# Antibody substitutions at the surface of a copper/zinc superoxide dismutase

The target is copper/zinc superoxide dismutase (SODC) from Actinoalloteichus, possibly a single domain of it: MVPTGSKVAVTAWGLWDGRTNIVLGVTGLTPGHAYGAHLHQEPCGDEPEDAGPHYQNEVDPVQPSVDPAYANPENEVWLDFTPDADGEAVAMTSVGWRPTGSERRSVVIHAHHTATGEGEAGTAGERLACVTVRA

The starting binder is an antibody Fv: VH: EVQLVESGGGLVQPGGSLRLSCAASGFTRGSSVIHWVRQAPGKGLEWVAEFEPLDGGSYYADSVKGRFTISADTSKNTAYLQMNSLRAEDTAVYYCARRPGWVGGTFGSTPFEYWGQGTLVTVSS VL: DIQMTQSPSSLSASVGDRVTITCRASQSIGNYVAWYQQKPGKAPKLLIYSADTLNSGVPSRFSGSRSGTDFTLTISSLQPEDFATYYCQQISSIPFTFGQGTKVEIK

Folding the sequences together gives this model.
């Protein structure tokens, strides 16, 4: 059936100065394995693509975005984590802006850590899990 | 009906190049990660490469890194494996494989449920 | 890289026998193991995923189990159509390594 006992929880909130904080908590994932995780533009749906691309404060006109000028932890929300021996992790990050346009988005957990290099920036492999968030 | 069909295999000399194609049809759920898996004659299975088409990520086994390039044309539902600087040890049947999409928004790695029939690449003088 | 050590490499058994094939992962991989059946000249066929979940259409004589980093595929009563090579695969992290394979022959 589903290969999970995994739980994922996400909370996001804005600060007085226009920043946004996001916290991701996970259980039931592979200890020691580095996962990528990012804020995506759309809420979760039945298909991985329903979450849309990464949310970017300044939107890369070339999609999918792999340009480090756009796909970076200041212009996107990155929540990479490595579960501890119990398969648990908490990731936290802050960005200097607030998402606009929609009330609901998603955090997607990916199979690999987030790449940073030219031509691959922001990529993290298969979309494994999705949580709809109010952000 | 889901089908994956590989093509482009053949005989090539060491140092040569080939491009394999994997045409997909019949998928009723969203995009899935595209993989290449090879099997040398009489040997076991070896994962070769992965391409994630939604975000553009590509990943390779160390044995092929720098020589092989995986890509896809989503408008044609076709994946490609460009193989350069071929060596005798690259001789194998090459399968493309795909995983199903998400199951009801639930989390986890899914196995390779869909496989093509394979295409034979022979690297020989 | 995560090593998947599969044993035995081959076995001979009679129709009706219980067959057990094992894989050991070199590190913790949770339930992220799949088992495949491959007949000569054919692509692998998925039998078990998530270590113990039977794929749709697979006969109930096949089962999987996990104990820590040890994974087992069991065929409770071997049938003539079960002659094949069986592979475990970890799908936790790249490279997605396979075990070496177990060839099952009837004698």
């Amino acid at each position: 059936m589903v290969p999970t006992g995994s739980k994922v929880a996400v909370t996001a909130w804005g600060l007085w100065d226009g920043r946004t904080n996001i916290v991701l908590g996970v259980t039931g994932l592979t200890p020691g394995h580095a996962y990528g995780a990012h804020l995506h533009q759309e809420p979760c749906g039945d298909e991985p693509e329903d979450a849309g691309p990464h949310y970017q404060n300044e939107v890369d006109p070339v999609q999918p975005s792999v340009d480090p000028a756009y796909a970076n932890p200041e212009n996107e929300v990155w929540l990479d984590f490595t579960p501890d021996a119990d398969g648990e992790a908490v990731a936290m990050t802050s960005v200097g802006w607030r998402p606009t346009g929609s009330e609901r988005r998603s955090v997607v957990i990916h199979a690999h850590h987030t790449a940073t290099g030219e031509g691959e920036a922001g990529t993290a492999g298969e979309r494994l899990a999705c949580v709809t968030v109010r952000a | 009906e889901v089908q994956l069909v590989e093509s482009g295999g053949g005989l090539v000399q060491p140092g040569g190049s080939l491009r394999l194609s994997c045409a997909a049809s019949g998928f009723t759920r969203g995009s899935s990660v595209i993989h290449w898996v090879r099997q040398a004659p009489g040997k076991g299975l070896e994962w070769v490469a992965e391409f994630e088409p939604l975000d553009g990520g590509s990943y390779y086994a160390d044995s092929v890194k720098g020589r092989f390039t995986i890509s896809a044309d989503t408008s044609k539902n076709t994946a490609y494996l460009q193989m350069n600087s071929l060596r005798a040890e690259d001789t194998a049947v090459y399968y493309c494989a795909r995983r199903p999409g998400w199951v009801g928004g639930t989390f986890g790695s899914t196995p390779f449920e869909y496989w093509g029939q394979g295409t034979l690449v022979t690297v020989s003088s | 890289d995560i090593q998947m050590t599969q044993s035995p490499s081959s076995l001979s058994a009679s129709v009706g026998d219980r067959v057990t094939i094992t894989c050991r992962a070199s590190q913790s991989i949770g339930n992220y193991v799949a088992w495949y059946q491959q007949k000569p000249g054919k692509a692998p066929k998925l039998l078990i995923y998530s270590a113990d979940t039977l794929n749709s259409g697979v006969p109930s004589r096949f089962s999987g189990s996990r104990s820590g980093t040890d994974f087992t595929l069991t065929i409770s009563s071997l049938q003539p159509e079960d002659f094949a090579t069986y592979y475990c695969q970890q799908i936790s992290s790249i490279p997605f390594t396979f075990g070496q394979g177990t060839k099952v022959e009837i004698k």

Binder residues are marked HC (heavy chain) or LC (light chain) and numbered sequentially along each chain. Unmarked residues belong to the target. All structures and binding outcomes here are computed, not measured.

The site combines an acidic stretch around Glu47 and Glu49, a loop running from Thr123 to Arg127, and a hydrophobic strand surface around Val8 and Ala129. The HC initially covers these features, while the LC lies by Thr30, His112 and the target's N-terminus.

## HC G57A and LC S92A

Do HC G57A and LC S92A reduce predicted binding? No, they increase it. LC Ser92 only grazes Thr30 and His33, whereas alanine packs against Thr30, perhaps suiting its methyl group. HC Ala57 remains at the fringe, brushing Thr123 and now Gly125. Nearby, HC Asp55 trades its Arg127 salt bridge for contact with Thr123. Neither substitution can take sole credit, and both enter the current lead.

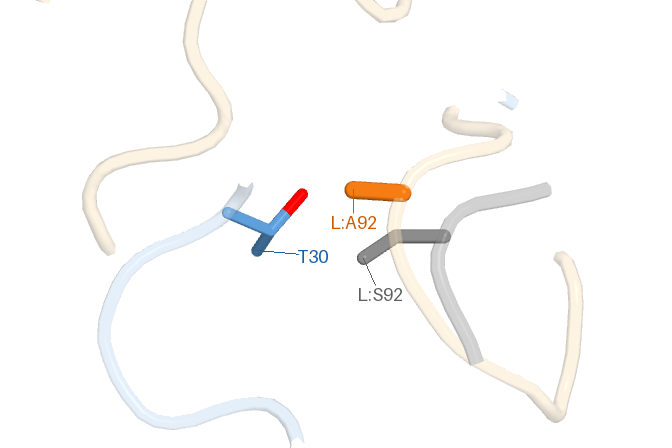
LC S92A beside Thr30, with the old side chain in gray, the new one in orange and the target in blue. Each close-up shows one of several predicted models, with close polar atoms joined by dashes; the text counts only contacts that most of the models share.

## HC L54W and LC Y32S

Is the candidate with HC L54W and LC Y32S expected to keep, gain or lose binding? It is likely to lose a great deal, and no reliable pose emerges. In the current lead, HC Leu54 rests against Glu49 and Arg127, while LC Tyr32 covers the N-terminus and Thr30 and hydrogen-bonds to the Met1 backbone. Tryptophan may crowd the first site, or serine may leave the second underfilled.

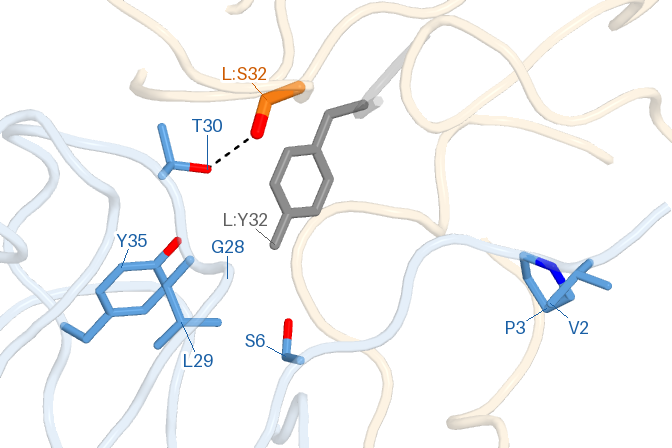
LC Y32S with target residues including Val2, Pro3 and Thr30.

## HC L54V

Does HC L54V make a weaker or stronger partner? Weaker, the prediction suggests. Valine keeps the Glu49 contact but no longer reaches Arg127. HC Asp55 regains its salt bridge to Arg127 while losing its hold on Thr123 and the Ala124 backbone. Leucine's extra length probably helps seat this loop, so it stays.

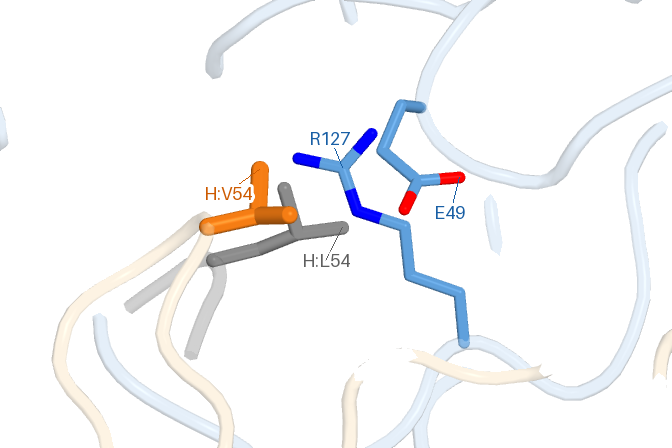
HC L54V with Glu49 and Arg127.

## LC G30L

Should LC G30L be considered a gain-of-binding substitution? Yes, it gains predicted binding. Glycine makes no lasting contact, but leucine packs against Gly28, Leu29 and Pro31, and LC Ser93 now settles against His33. A nonpolar side chain seems to cover loop surface that was going unused. This candidate becomes the current lead.

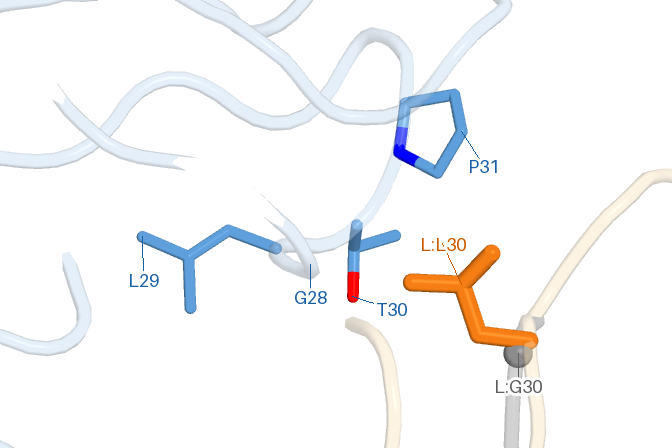
LC G30L beside the target loop from Gly28 to Pro31.

## HC R99K and HC T110R

What do HC R99K and HC T110R do to the interaction? They tighten it in the model. HC Lys99 preserves the salt bridge to Glu126, though without arginine's packing, and neither residue at HC 110 touches the target consistently. LC Tyr32 gains a hydrogen bond to Ser6. Added positive charge might suit this acidic target, but the contacts do not clearly explain the gain. Both substitutions are carried forward.

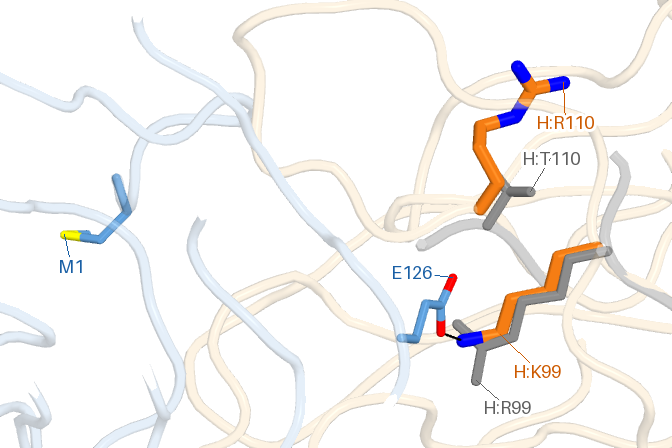
HC R99K and HC T110R with Met1 and Glu126.

## HC R29E and HC A57F

Do HC R29E and HC A57F reduce predicted binding? Yes, sharply. HC Arg29 packs on Glu47 and forms salt bridges with Glu49 and Asp50; glutamate only skims this patch and is probably repelled. HC Phe57 reaches His112, Ala124 and Gly125, but HC Tyr59 loses its His112 contact and its hydrogen bond to Gly125, as though displaced. Either substitution could contribute.

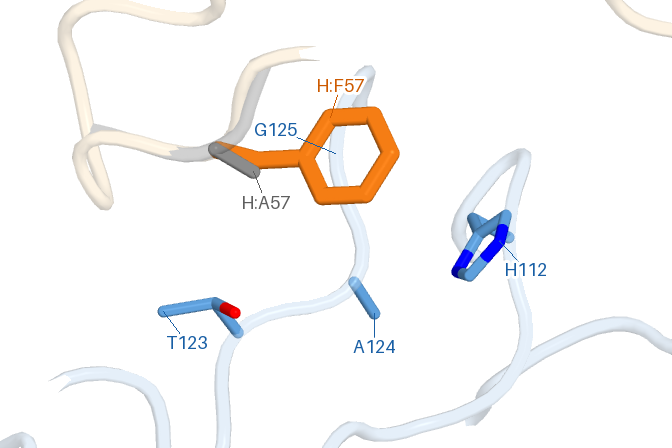
HC A57F with His112, Thr123, Ala124 and Gly125.

## HC F107I and HC G108A

Are HC F107I and HC G108A expected to keep, gain or lose binding? They are likely to keep it about level. Isoleucine covers the same surface as phenylalanine: Ser6, Val8, Leu29, Ile109, Leu128 and Ala129. HC 108 exchanges a glancing contact with Thr4 for a backbone hydrogen bond to Leu128. An aromatic ring seems dispensable in this pairing, but the current lead is unchanged.

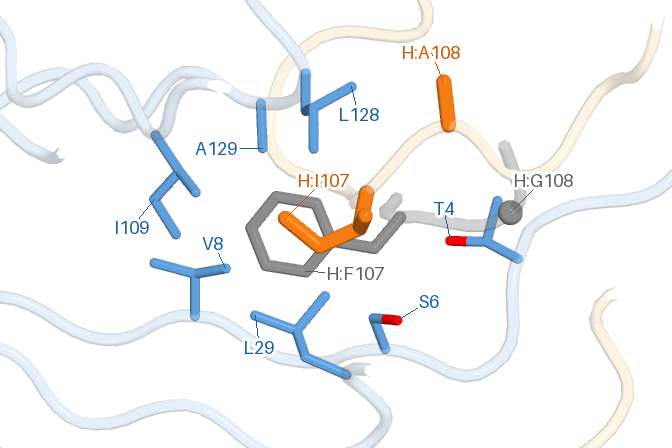
HC F107I and HC G108A with target residues including Val8, Leu29, Ile109 and Leu128.

## HC S31N and LC N31H

Is the candidate with HC S31N and LC N31H a weaker or stronger partner? Apparently neither, as modelled. HC Asn31 hydrogen-bonds to Glu126, where serine only brushed Glu49. LC His31 packs on Thr4, which asparagine hardly reached. These new polar contacts may merely replace interactions with water, and the pair is not kept.

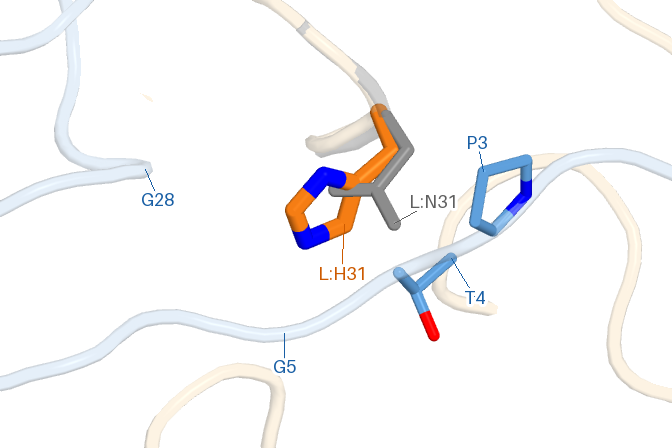
LC N31H with Pro3, Thr4, Gly5 and Gly28.

## HC D55L and LC S28R

Should HC D55L with LC S28R count as a gain of binding? No, the predicted loss is large. HC Asp55 hydrogen-bonds to the backbone of Ala124 and Gly125. Leucine still packs on Thr123, but its side chain cannot make those bonds, a plausible cause. LC 28 moves from a faint Pro31 contact to a hydrogen bond with the Ala85 backbone, while LC Ala92 loses its bond to Thr30.

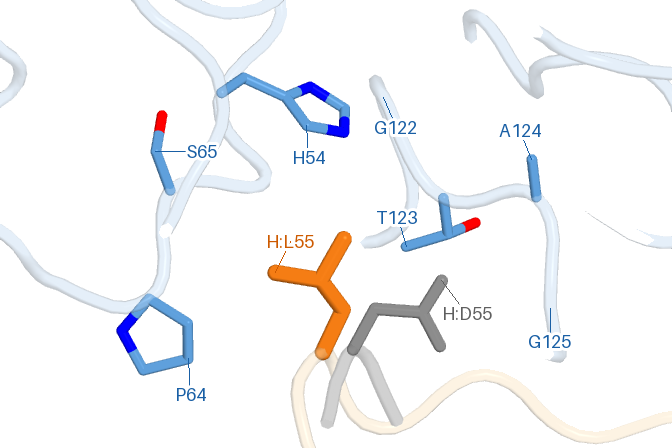
HC D55L with target residues including Thr123, Ala124 and Gly125.

## HC D55S and HC F107K

What do HC D55S and HC F107K do to the interaction? They are predicted to loosen it greatly. Serine touches Thr123 but misses the Ala124 and Gly125 backbone, probably being too short. HC Lys107 makes a backbone hydrogen bond with Leu128 yet gives up phenylalanine's packing, as might be expected of a charge on a hydrophobic surface. HC Arg29 also loses its Glu49 salt bridge.

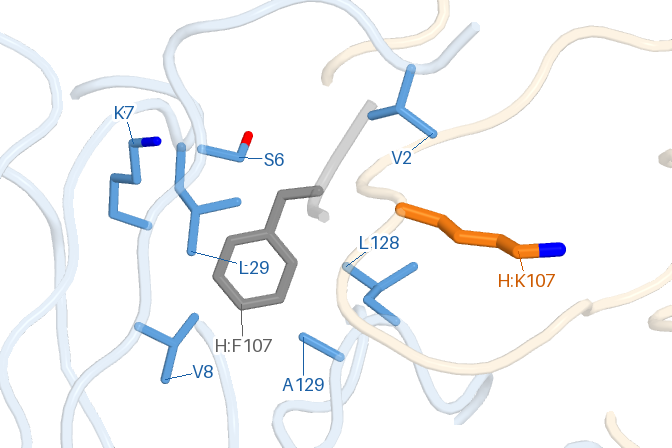
HC F107K with target residues including Val8, Leu29, Leu128 and Ala129.

## HC R29I and HC K99R

Do HC R29I and HC K99R reduce predicted binding? Yes, by a wide margin. The restored HC Arg99 pairs with Glu126 just as lysine does. HC Ile29, however, has no stable contact, so the salt bridges to Glu49 and Asp50 disappear. That looks the likelier cause, although the reversion may contribute.

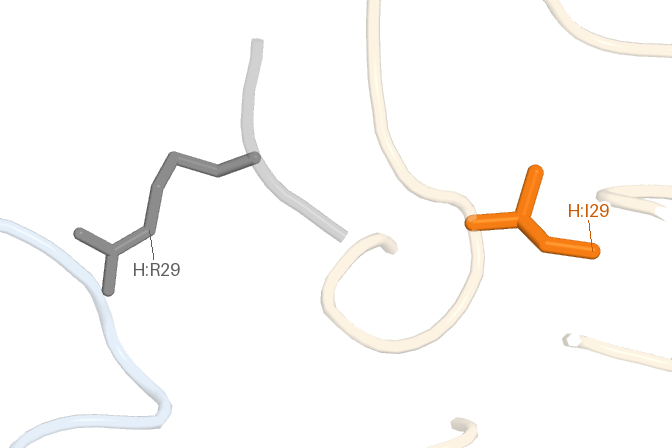
HC R29I, with the old binder laid onto the new pose and no target residue near enough to draw.

## HC V33I and HC E52N

Are HC V33I and HC E52N expected to keep, gain or lose binding? They are likely to lose it heavily. HC Ile33 packs on Glu126 as valine does. HC Asn52 keeps the Gly125 contact and adds a backbone hydrogen bond there, but lacks glutamate's packing on Glu126. An unfavorable approach of HC Glu50 to Glu126 also disappears. Such modest changes do not readily explain so large a drop.

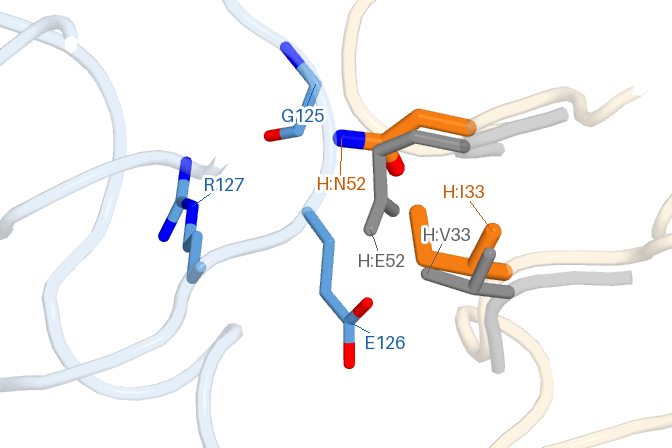
HC E52N and HC V33I with Gly125, Glu126 and Arg127.

## HC D55F and HC F107E

Do HC D55F and HC F107E make a weaker or stronger partner? Far weaker, in a prediction that yields no trustworthy pose. Chemistry suggests two mismatches: phenylalanine cannot reproduce aspartate's hydrogen bonds to the Ala124 and Gly125 backbone, and glutamate would bring a charge to the nonpolar surface around Val8 and Leu128.

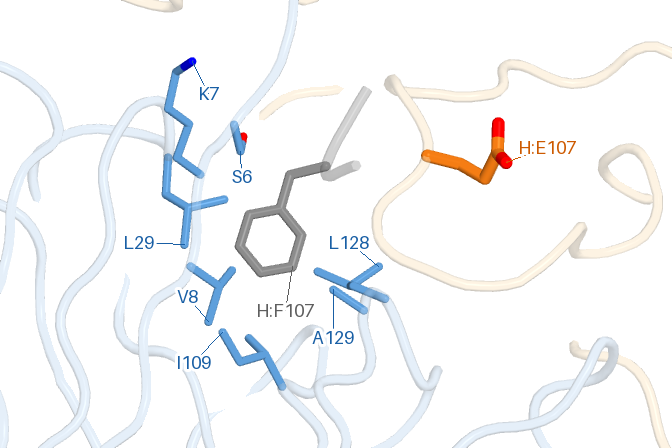
HC F107E, laid onto the earlier design's pose, with target residues including Val8, Ile109 and Leu128.

## HC R29L and LC L30K

Should HC R29L with LC L30K be considered a gain-of-binding candidate? No, it loses much of its predicted binding. HC Leu29 fails to engage the acidic patch that arginine holds. LC Lys30 retains Pro31 but lets go of Gly28 and Leu29. The pose shifts, perhaps because both chains lose a foothold at once.

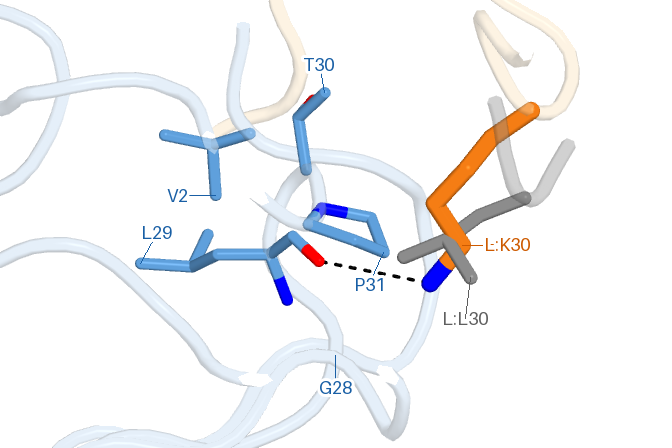
LC L30K with Val2 and the loop from Gly28 to Pro31.

## HC D55E

What does HC D55E do to the interaction? It loosens it in the model. Glutamate preserves the charge, the Thr123 packing and the hydrogen bonds to the Ala124 and Gly125 backbone. However, HC Glu52 no longer packs on Glu126, nor HC Leu54 on Pro48. The extra methylene may let the bonds form only by nudging the surrounding loop out of place.

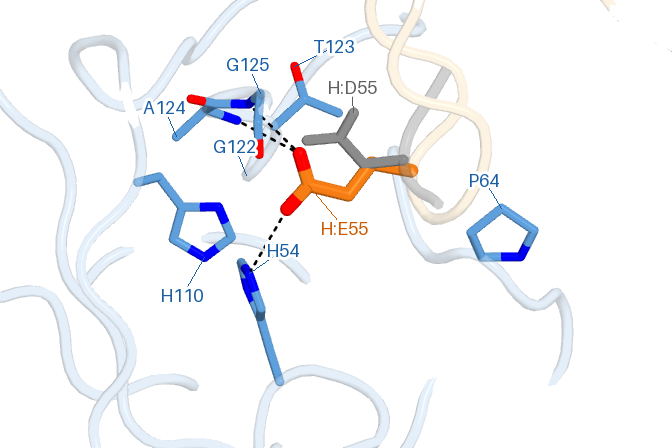
HC D55E with target residues including Thr123, Ala124 and Gly125.

## HC D55Q and LC A92P

Do HC D55Q and LC A92P reduce predicted binding? Yes, they do. Glutamine keeps Thr123 and the Ala124 bond, exchanging the Gly125 bond for others to His54 and the Gly122 backbone. HC Glu52 and HC Leu54 lose the same packing as with glutamate, again suggesting excess length. LC Pro92 still rests on Thr30, but the backbone hydrogen bond moves from Thr30 to His33, and its share in the loss is unknown.

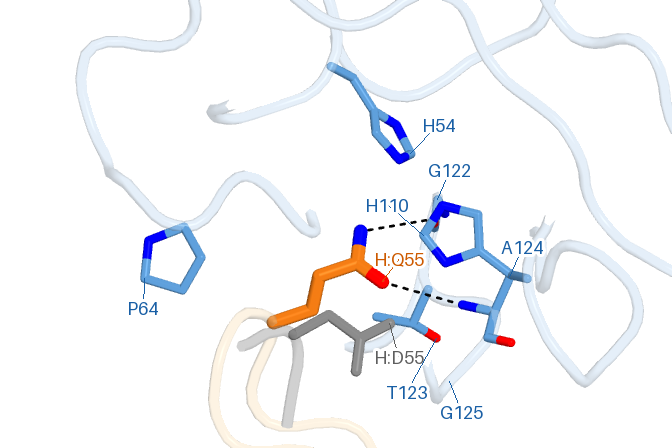
HC D55Q with target residues including His54, Gly122, Thr123 and Ala124.

## HC R29L and HC F107I

Are HC R29L and HC F107I expected to keep, gain or lose binding? A large loss is likely. HC Leu29 again leaves the acidic patch unpaired. HC Ile107 gains a backbone hydrogen bond to Ser6 but slips off Val8 and Ile109, and LC Tyr32 loses its own Ser6 bond. Since HC F107I is tolerated alongside HC G108A, suspicion falls mainly on the missing arginine.

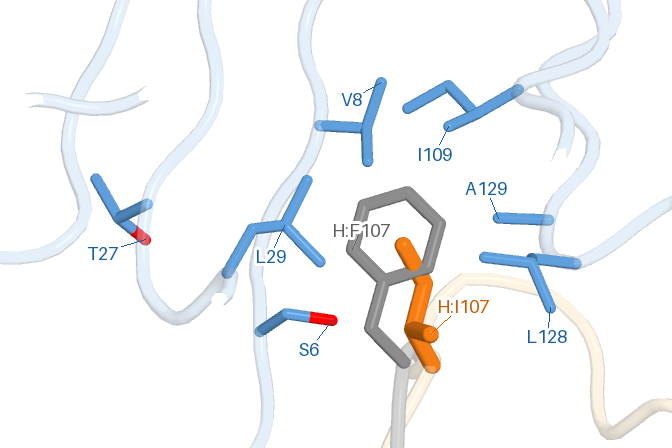
HC F107I with target residues including Ser6, Val8, Ile109 and Leu128.

## The resulting design

The best design overall carries HC G57A, HC R99K, HC T110R, LC G30L and LC S92A. Its interface is confidently modelled, and its predicted binding is far better than that of the starting Fv.

Its sequence is: VH: EVQLVESGGGLVQPGGSLRLSCAASGFTRGSSVIHWVRQAPGKGLEWVAEFEPLDGASYYADSVKGRFTISADTSKNTAYLQMNSLRAEDTAVYYCARKPGWVGGTFGSRPFEYWGQGTLVTVSS VL: DIQMTQSPSSLSASVGDRVTITCRASQSILNYVAWYQQKPGKAPKLLIYSADTLNSGVPSRFSGSRSGTDFTLTISSLQPEDFATYYCQQIASIPFTFGQGTKVEIK

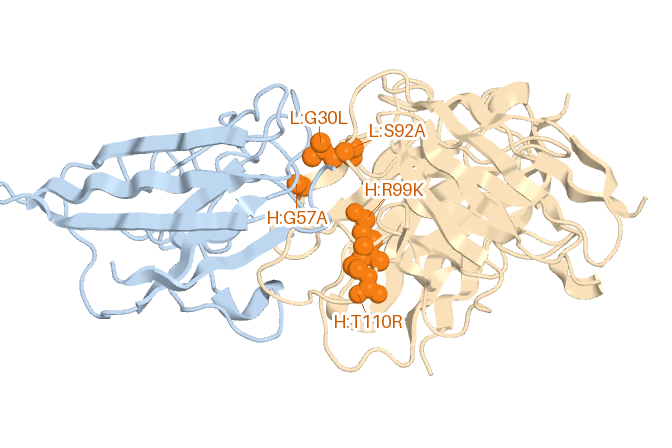
The whole final complex, with the target in pale blue, the binder in pale orange and side chains that differ from the start as orange spheres.

## What does this target want from a binder?

The predictions favor positive charge facing the target's acids: arginine at HC 29 for Glu49 and Asp50, and a basic residue at HC 99 for Glu126. Every candidate lacking HC Arg29 fares much worse, though each also carries another substitution.

Along the Thr123 to Arg127 loop, they favor a close fit. Aspartate at HC 55 binds the backbone, and even glutamate does less well. Leucine at HC 54 outperforms valine, and HC Val33 and HC Glu52 are best left together as they are.

Nonpolar surfaces call for nonpolar partners: phenylalanine or perhaps isoleucine at HC 107 over Val8 and Leu128, and leucine at LC 30 against Gly28, Leu29 and Pro31. LC Ala92 and LC Tyr32 complete that side of the modelled interface. HC Trp102, packed against Pro48 and Cys130, and HC Tyr59, against His112, are never varied.

The paired substitutions suggest avoiding charges at HC 107 and LC 30, bulky rings at HC 54, 55 and 57, and a small residue at LC 32. A new hydrogen bond does not by itself promise better predicted binding, especially when neighboring packing is lost.